How does a binder grip a surface that is both greasy and charged? This site on a glutaredoxin family protein from the Asgard group mixes phenylalanines and leucines, which favor burial, with arginines and lysine, which need water or a polar partner. The binder is a 117-residue nanobody. The structures and binding changes described here come from a computational model assessing predicted interfaces, and none is measured.

The target sequence is MHENLDFVKEDGEKNPCDIQVYALSTCGFCKRGLDFLRNNKITFRYIYVDQLKPDQRMKIKRDLRDKFEERLGFPFVVIDGGDKVLVGFTENKWKVAFLEA

The starting nanobody is QVQLQESGGGLVQAGGSLRLSCKASGISSGLLQVTWYRQAPGKERELVALIDLDGVTDTVDSVKGRFTISRDNVQNTVYLEMNNLKPEDTAVYYCNAIGLDDFRAYWGQGTQVTVSS

Here is the predicted structure of the unmutated complex.
Amino acid sequence: MHENLDFVKEDGEKNPCDIQVYALSTCGFCKRGLDFLRNNKITFRYIYVDQLKPDQRMKIKRDLRDKFEERLGFPFVVIDGGDKVLVGFTENKWKVAFLEA
Amino acid sequence: QVQLQESGGGLVQAGGSLRLSCKASGISSGLLQVTWYRQAPGKERELVALIDLDGVTDTVDSVKGRFTISRDNVQNTVYLEMNNLKPEDTAVYYCNAIGLDDFRAYWGQGTQVTVSS
Repeated sequence: MHENLDFVKEDGEKNPCDIQVYALSTCGFCKRGLDFLRNNKITFRYIYVDQLKPDQRMKIKRDLRDKFEERLGFPFVVIDGGDKVLVGFTENKWKVAFLEA
Repeated sequence: QVQLQESGGGLVQAGGSLRLSCKASGISSGLLQVTWYRQAPGKERELVALIDLDGVTDTVDSVKGRFTISRDNVQNTVYLEMNNLKPEDTAVYYCNAIGLDDFRAYWGQGTQVTVSS
């Protein structure tokens, strides 16, 4: 999703699913989520939406809200091209999604 | 224009309690995430507690069980309930909030908490 954007890929030892993280650079829960993936050596890609141009930020805001029918929250994680999403970071939900599959 | 105002700080004896408030104004869609930080003299600013739009919270280990963060989305206000205060909790406490409208972070001016032994 949004494949024209410069997502940063971080390679890990595990690749349980396709993980695309929309984050904000000033968001503490985003840091927690990205660190969770790093500490568990999981491959993922991310982008800091707040560092994009204003029109791109507003487009992403609309696209995420409208496509997934989810409340907008961060980190916003799109799994396997949109089969599942996670909104917000809670360690238990992320363990289930990425470690206990 | 978005503004954050902290209140509720002051001088308290060890073992006491304080309730900090962070009230936001100039926000139309609400606050995506609010974080309390603190900074003691000569130390780096450190994260204390955070709460997201859905009311999910996290607190650092040093204050877990003593501090509780909560939010009132109608009033656009976030609270930090601080119990069993210790001298090492002495710091200026800052709220940081991310606006849902623009994804930008805003800071308050801080409120002093002083815990005497």

Residues are numbered sequentially along each chain, not by an antibody scheme. Each trial mutates the parent sequence, the best design so far, and is compared with it.

True or false: L32V/A105M strengthens predicted binding. False; it gets much weaker. In the parent sequence, L32 in CDR1 rests against the target's F74, and A105 in CDR3 against the target's T26. The variant has no reliable placement on the target. Valine may fall short, or methionine may crowd its neighbor, but the pair cannot tell us which.

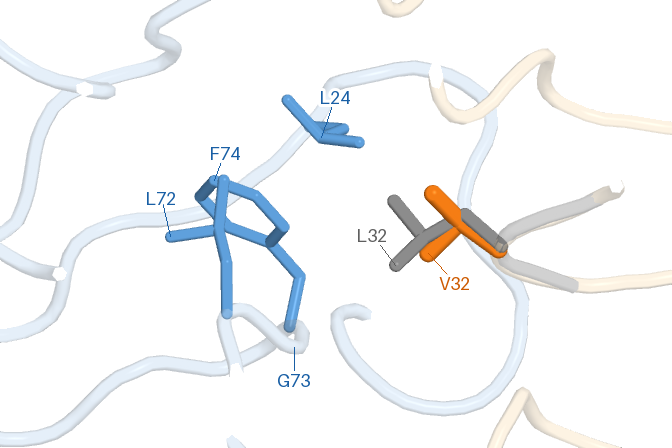
L32V near target L24, L72, G73 and F74, with the variant laid onto the earlier pose, the old side chain gray, the new one orange and target residues blue. The close-ups each come from a single predicted structure, whose polar contacts are dashed; a bond that most other predictions lack is treated as absent in the text.

What is the predicted effect of I98F/A105I on binding? Negative. I98 in CDR3 lies against the target's L24, T26 and C27, and A105 shares T26. Both mutations add bulk beside the same loop, and the model cannot settle on a pose, perhaps because room is short.

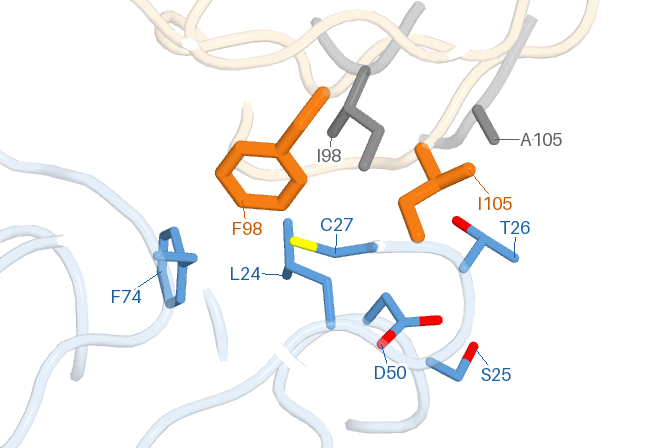
I98F/A105I beside target L24, T26 and C27.

Should D58E/R104E be considered a predicted downgrade? No, an upgrade. In CDR2, D58 touches the target's F29 and forms a salt bridge with its R32; the longer E58 keeps F29 but hydrogen bonds to T90 instead. In CDR3, R104 has no lasting partner, whereas E104 forms a salt bridge with the target's R57. Reversing a charge near a basic helix is a plausible benefit, though neither mutation is tested alone. Both enter the parent sequence.

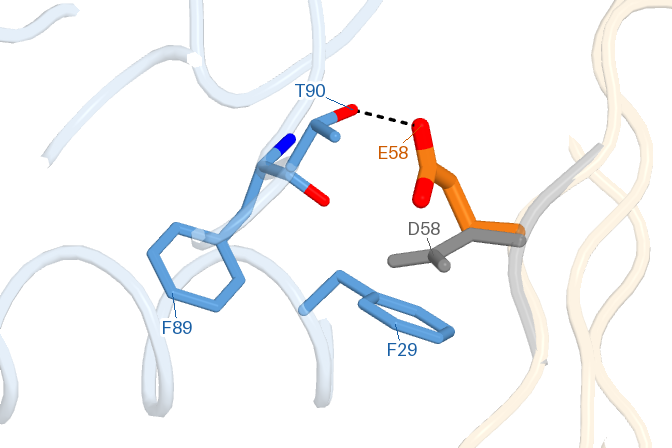
D58E with target F29, F89 and T90, the old binder laid onto the new pose.

Would L32G/A105R be a gain or a loss for predicted binding? A large loss. The binder's L32 now touches both L72 and F74 of the target, and glycine removes that side chain entirely. Arginine puts a long, charged group where alanine meets the target's T26. Either could explain why no dependable complex emerges.

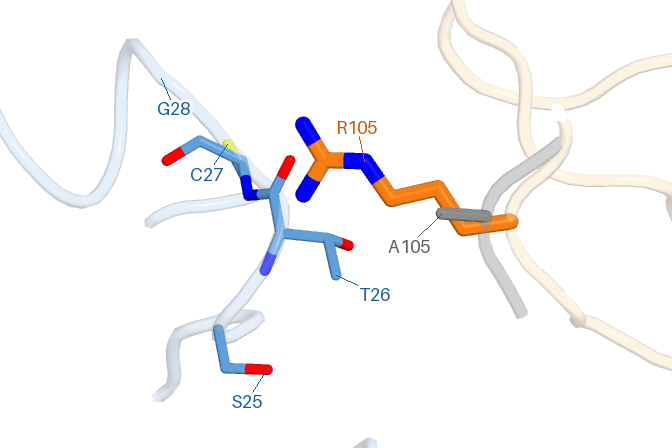
A105R near target T26, C27 and G28, the variant laid onto the earlier pose.

Does D54L disrupt the predicted association with the target? Yes, it weakens it. D54 in CDR2 lies against the target's R71, and leucine does too. Since the contact survives, the cost probably comes from losing a negative charge near arginine, or from changing the preferred shape of the binder's loop.

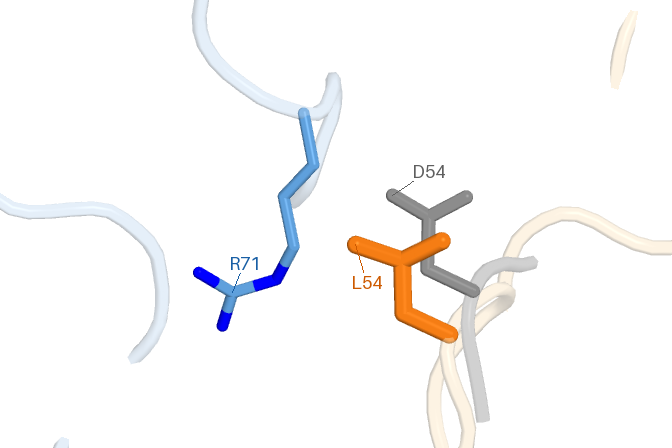
D54L beside target R71.

True or false: I98L/F103W improves modelled binding. False; it falls sharply. The binder's I98 touches the target's L24, while F103 in CDR3 nestles among the target's L24, V49, L72, F74, R57 and K61. The variant finds no convincing pose. Tryptophan may be too large for that pocket, although leucine's different branching could also contribute.

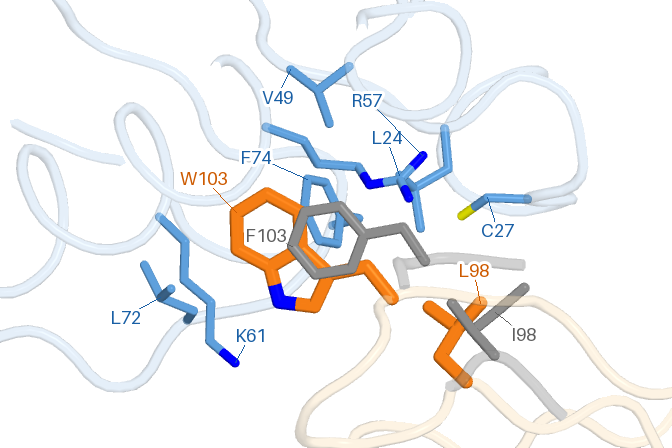
I98L/F103W among target L24, V49, R57, K61, L72 and F74.

How would you sum up the predicted effect of Q33N/D54G? Strongly negative. In this parent sequence, Q33 in CDR1 hydrogen bonds to the backbone of the target's F74, and D54 adjoins the target's R71. Asparagine shortens the amide's reach, while glycine removes a charge and loosens CDR2. The resulting pose is too uncertain to separate these explanations.

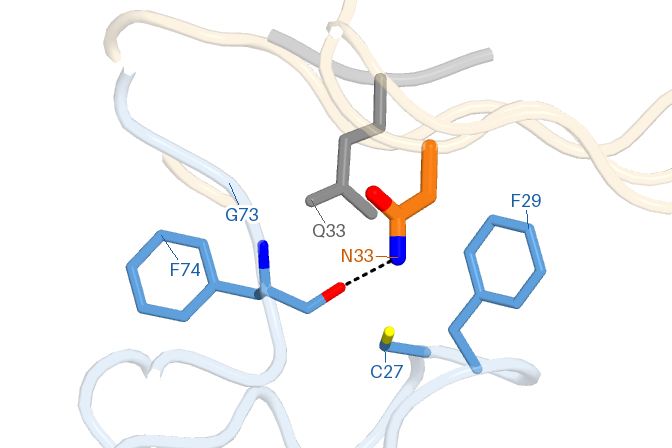
Q33N near target C27, F29, G73 and F74.

Is T59I/N96T a step down in predicted binding? Yes, a step down. T59 in CDR2 only grazes the target's F29, and N96 in CDR3 only grazes its T26. Neither replacement keeps a regular contact. Such marginal interactions do little to explain the loss, which may arise within the nanobody itself.

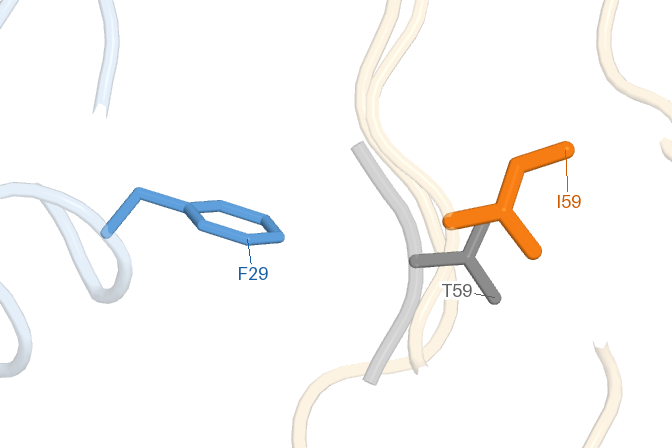
T59I near target F29.

Would Q33Y be expected to help or hurt binding? It hurts, badly. Tyrosine replaces the flexible amide that hydrogen bonds to the target's F74 backbone, and the model no longer docks the binder reliably. This mutation stands alone, so position 33 itself is sensitive. A rigid ring probably cannot fit while presenting its hydroxyl to the same partner.

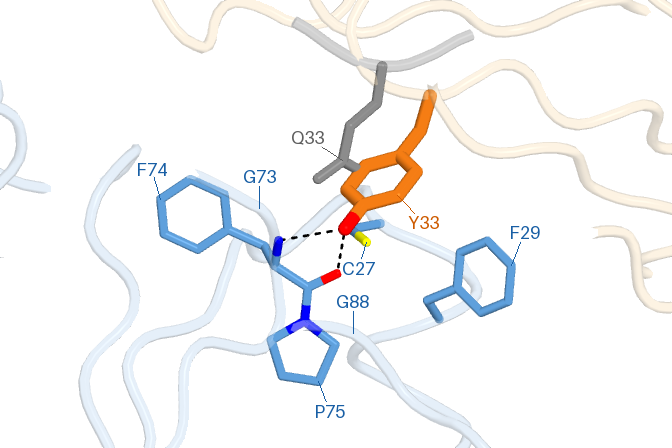
Q33Y among target C27, F29, G73 and F74.

Does Q33L/D102E interfere with the modelled association? Yes, severely, and no trustworthy pose remains. Leucine's side chain cannot make the hydrogen bond from the binder's Q33 to the target's F74. D102 in CDR3 has a backbone hydrogen bond with the target's R57, which glutamate could in principle keep. That makes leucine the likelier cause, without proving it.

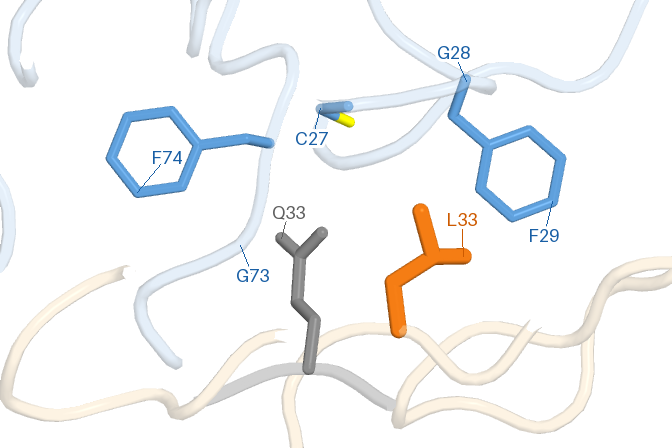
Q33L near target C27, G28, F29 and F74.

True or false: D52W/L100W tightens predicted binding. False; it weakens. In CDR2, D52 gives up a salt bridge with the target's R71 for a tryptophan contact with G88, and the binder's D54 takes over the bridge. In CDR3, W100 retains leucine's backbone hydrogen bond with the target's K61 and adds side-chain contact with K61, R65 and L72. Meanwhile, the binder's L32 loses the target's L72. The added surface apparently does not repay what is displaced.

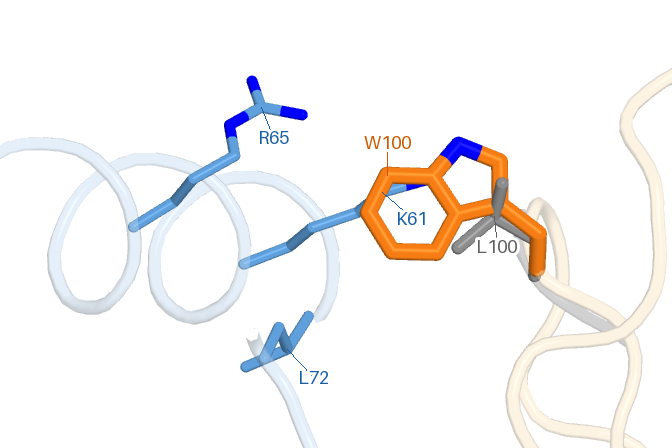
L100W with target K61, R65 and L72.

What is the computed effect of F103L on binding? Neutral. Leucine keeps the target's L24, K61 and F74 but no longer reaches V49, R57 or L72. Elsewhere, the binder's D101 gains a backbone hydrogen bond with the target's K61, and E58 loses its bond to the target's T90. The pocket seems to accept a smaller hydrophobic residue, but the parent sequence keeps F103.

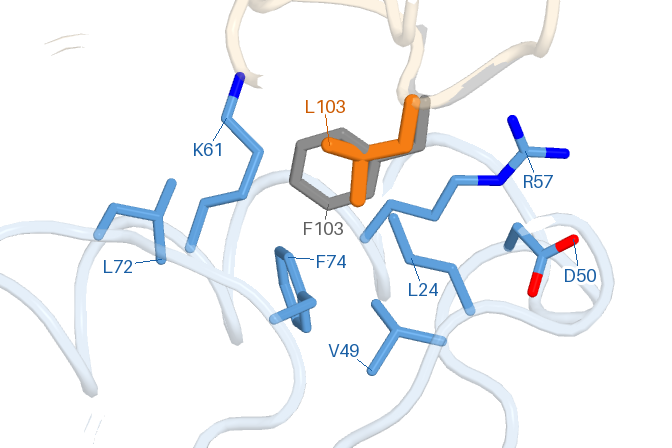
F103L among target L24, V49, R57, K61, L72 and F74.

Should we regard L32F/E104D as a predicted downgrade? Yes, a large one. The binder's F32 keeps the target's F74 but trades L72 for G73. The shorter D104 loses the salt bridge with the target's R57 and merely brushes K61. The pose also moves: the binder's Q33, L50 and D52 gain contacts at the target's G28 and F29, while framework residues Y37 and L47 lose theirs on that helix. Keeping the charge at 104 may be insufficient without the reach, though F32 could equally be responsible.

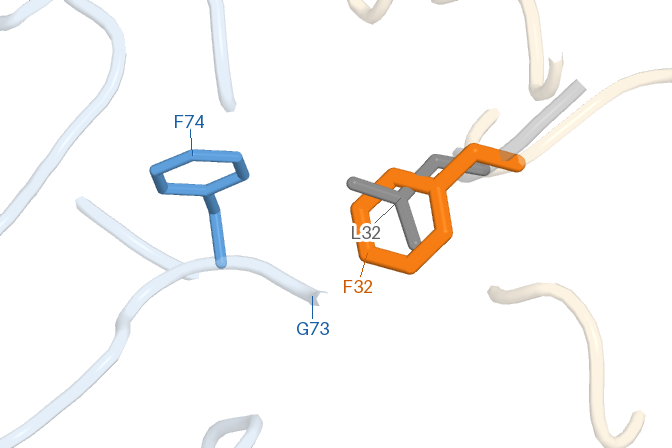
L32F with target G73 and F74, the old binder laid onto the new pose.

Is L32K/E104P a gain or a loss in the predictions? A heavy loss, with no credible complex. Lysine brings a charge to where the binder's leucine meets the target's L72 and F74. Proline removes the salt bridge to the target's R57 and constrains the CDR3 backbone. Either change could be costly.

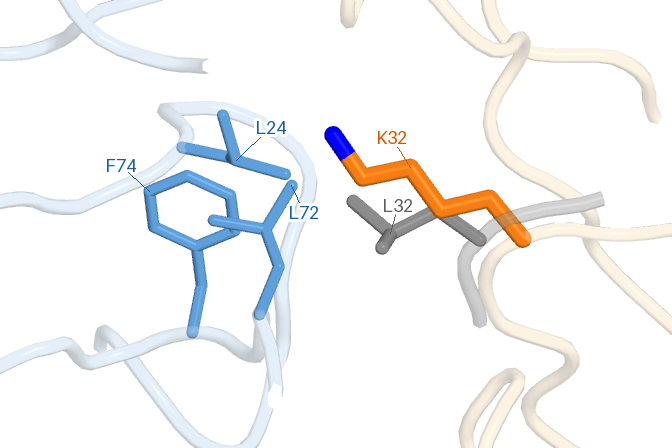
L32K near target L24, L72 and F74, the variant laid onto the earlier pose.

Does Q33E/I98V disrupt the predicted association? No, it promotes it. The binder's E33 leaves the target's F74 backbone, settles against C27 and F29, and hydrogen bonds to the backbone of G28 and F29. These residues begin a helix, where exposed backbone NH groups typically welcome a carboxylate. V98 only skims the target's L24 and T26, where isoleucine rested firmly on L24.

The pose shifts, bringing the binder's L50, D52 and L53 against the target's G28, F29 and R71, respectively. The binder's L32 loses the target's L72, and Y37 and L47 lose its G28. Glutamate's new bonds are an appealing explanation, but the smaller valine may also make room for the move. Both mutations are carried forward.

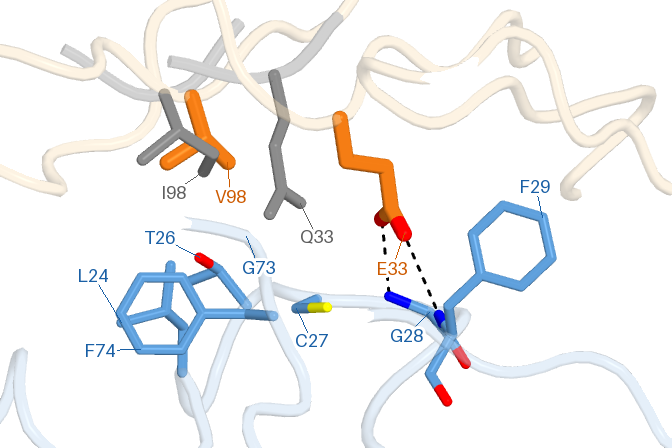
Q33E/I98V with target L24, T26, C27, G28, F29 and F74.

True or false: L53F strengthens modelled binding. True, it improves. Leucine at this CDR2 position touches the target's R71; phenylalanine keeps that contact and extends to G73, V87 and G88. Glycines leave backbone exposed for a flat ring to lie against, which probably outweighs the binder's E33 losing side-chain contact with the target's F29. F53 joins the parent sequence.

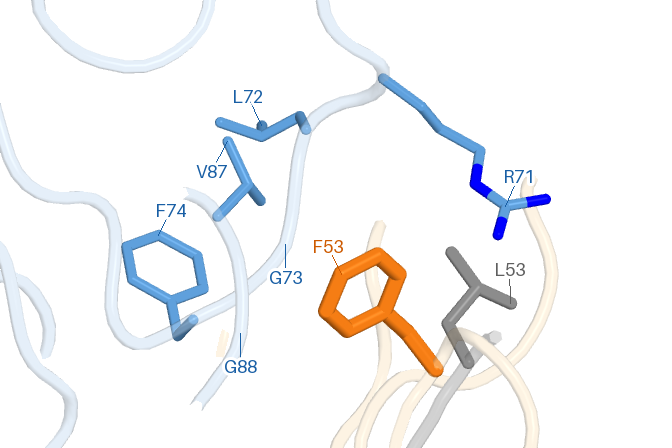
L53F with target R71, G73, V87 and G88.

What does S29L/F103M do to predicted binding? It weakens it greatly. S29 in CDR1 has only a glancing contact with the target's K61, while F103 fills the pocket around the target's L24, V49 and F74. The variant cannot be placed with any certainty. Leucine was tolerated at 103 in an earlier parent sequence, so loss of the ring is not an obvious explanation; methionine's flexibility or the added bulk at 29 may matter.

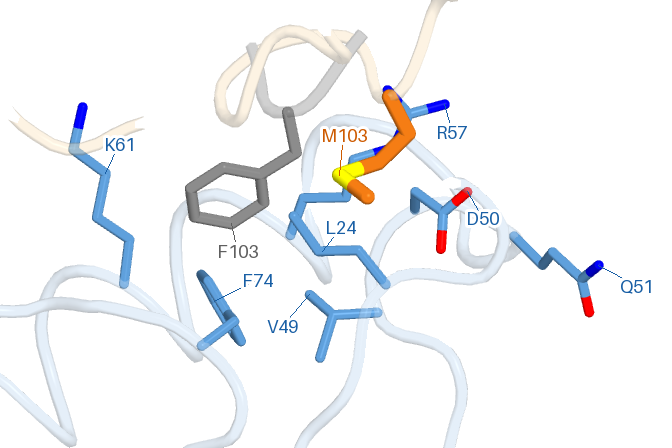
F103M near target L24, V49, R57, K61 and F74, the variant laid onto the earlier pose.

The best design overall carries Q33E/L53F/D58E/I98V/R104E. It is predicted to bind far better than the start, with a confidently modelled interface.

Its sequence is QVQLQESGGGLVQAGGSLRLSCKASGISSGLLEVTWYRQAPGKERELVALIDFDGVTETVDSVKGRFTISRDNVQNTVYLEMNNLKPEDTAVYYCNAVGLDDFEAYWGQGTQVTVSS

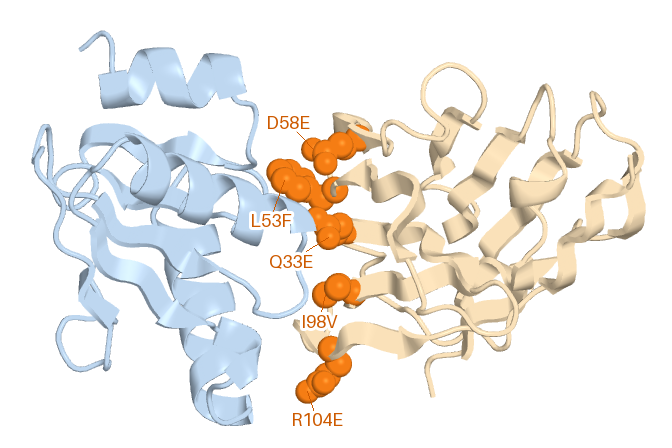
The final complex, with the target pale blue, the binder pale orange and side chains that differ from the start as orange spheres.

What, then, does this target want? The predictions favor hydrophobic side chains at its greasy patches: binder L32 against target F74, phenylalanine or leucine at 103 in the neighboring pocket, and an aromatic ring at 53 across target R71, G73, V87 and G88. Binder L50, D52 and V56 surround the target's F29.

Around these, the predictions favor well-placed acids. Binder E33, introduced together with V98, meets the backbone of target G28 and F29. In the final model, binder D54, E58 and E104 form salt bridges with target R71, R32 and R57, respectively, while L100 and D102 make backbone hydrogen bonds with target K61 and R57.

The clearest things to avoid are tyrosine at binder position 33 and leucine at 54, each unfavorable on its own. More tentatively, because the evidence comes from paired mutations, the predictions favor keeping L32 and E104, leaving positions 98 and 105 small, and avoiding tryptophan at 52, 100 and 103.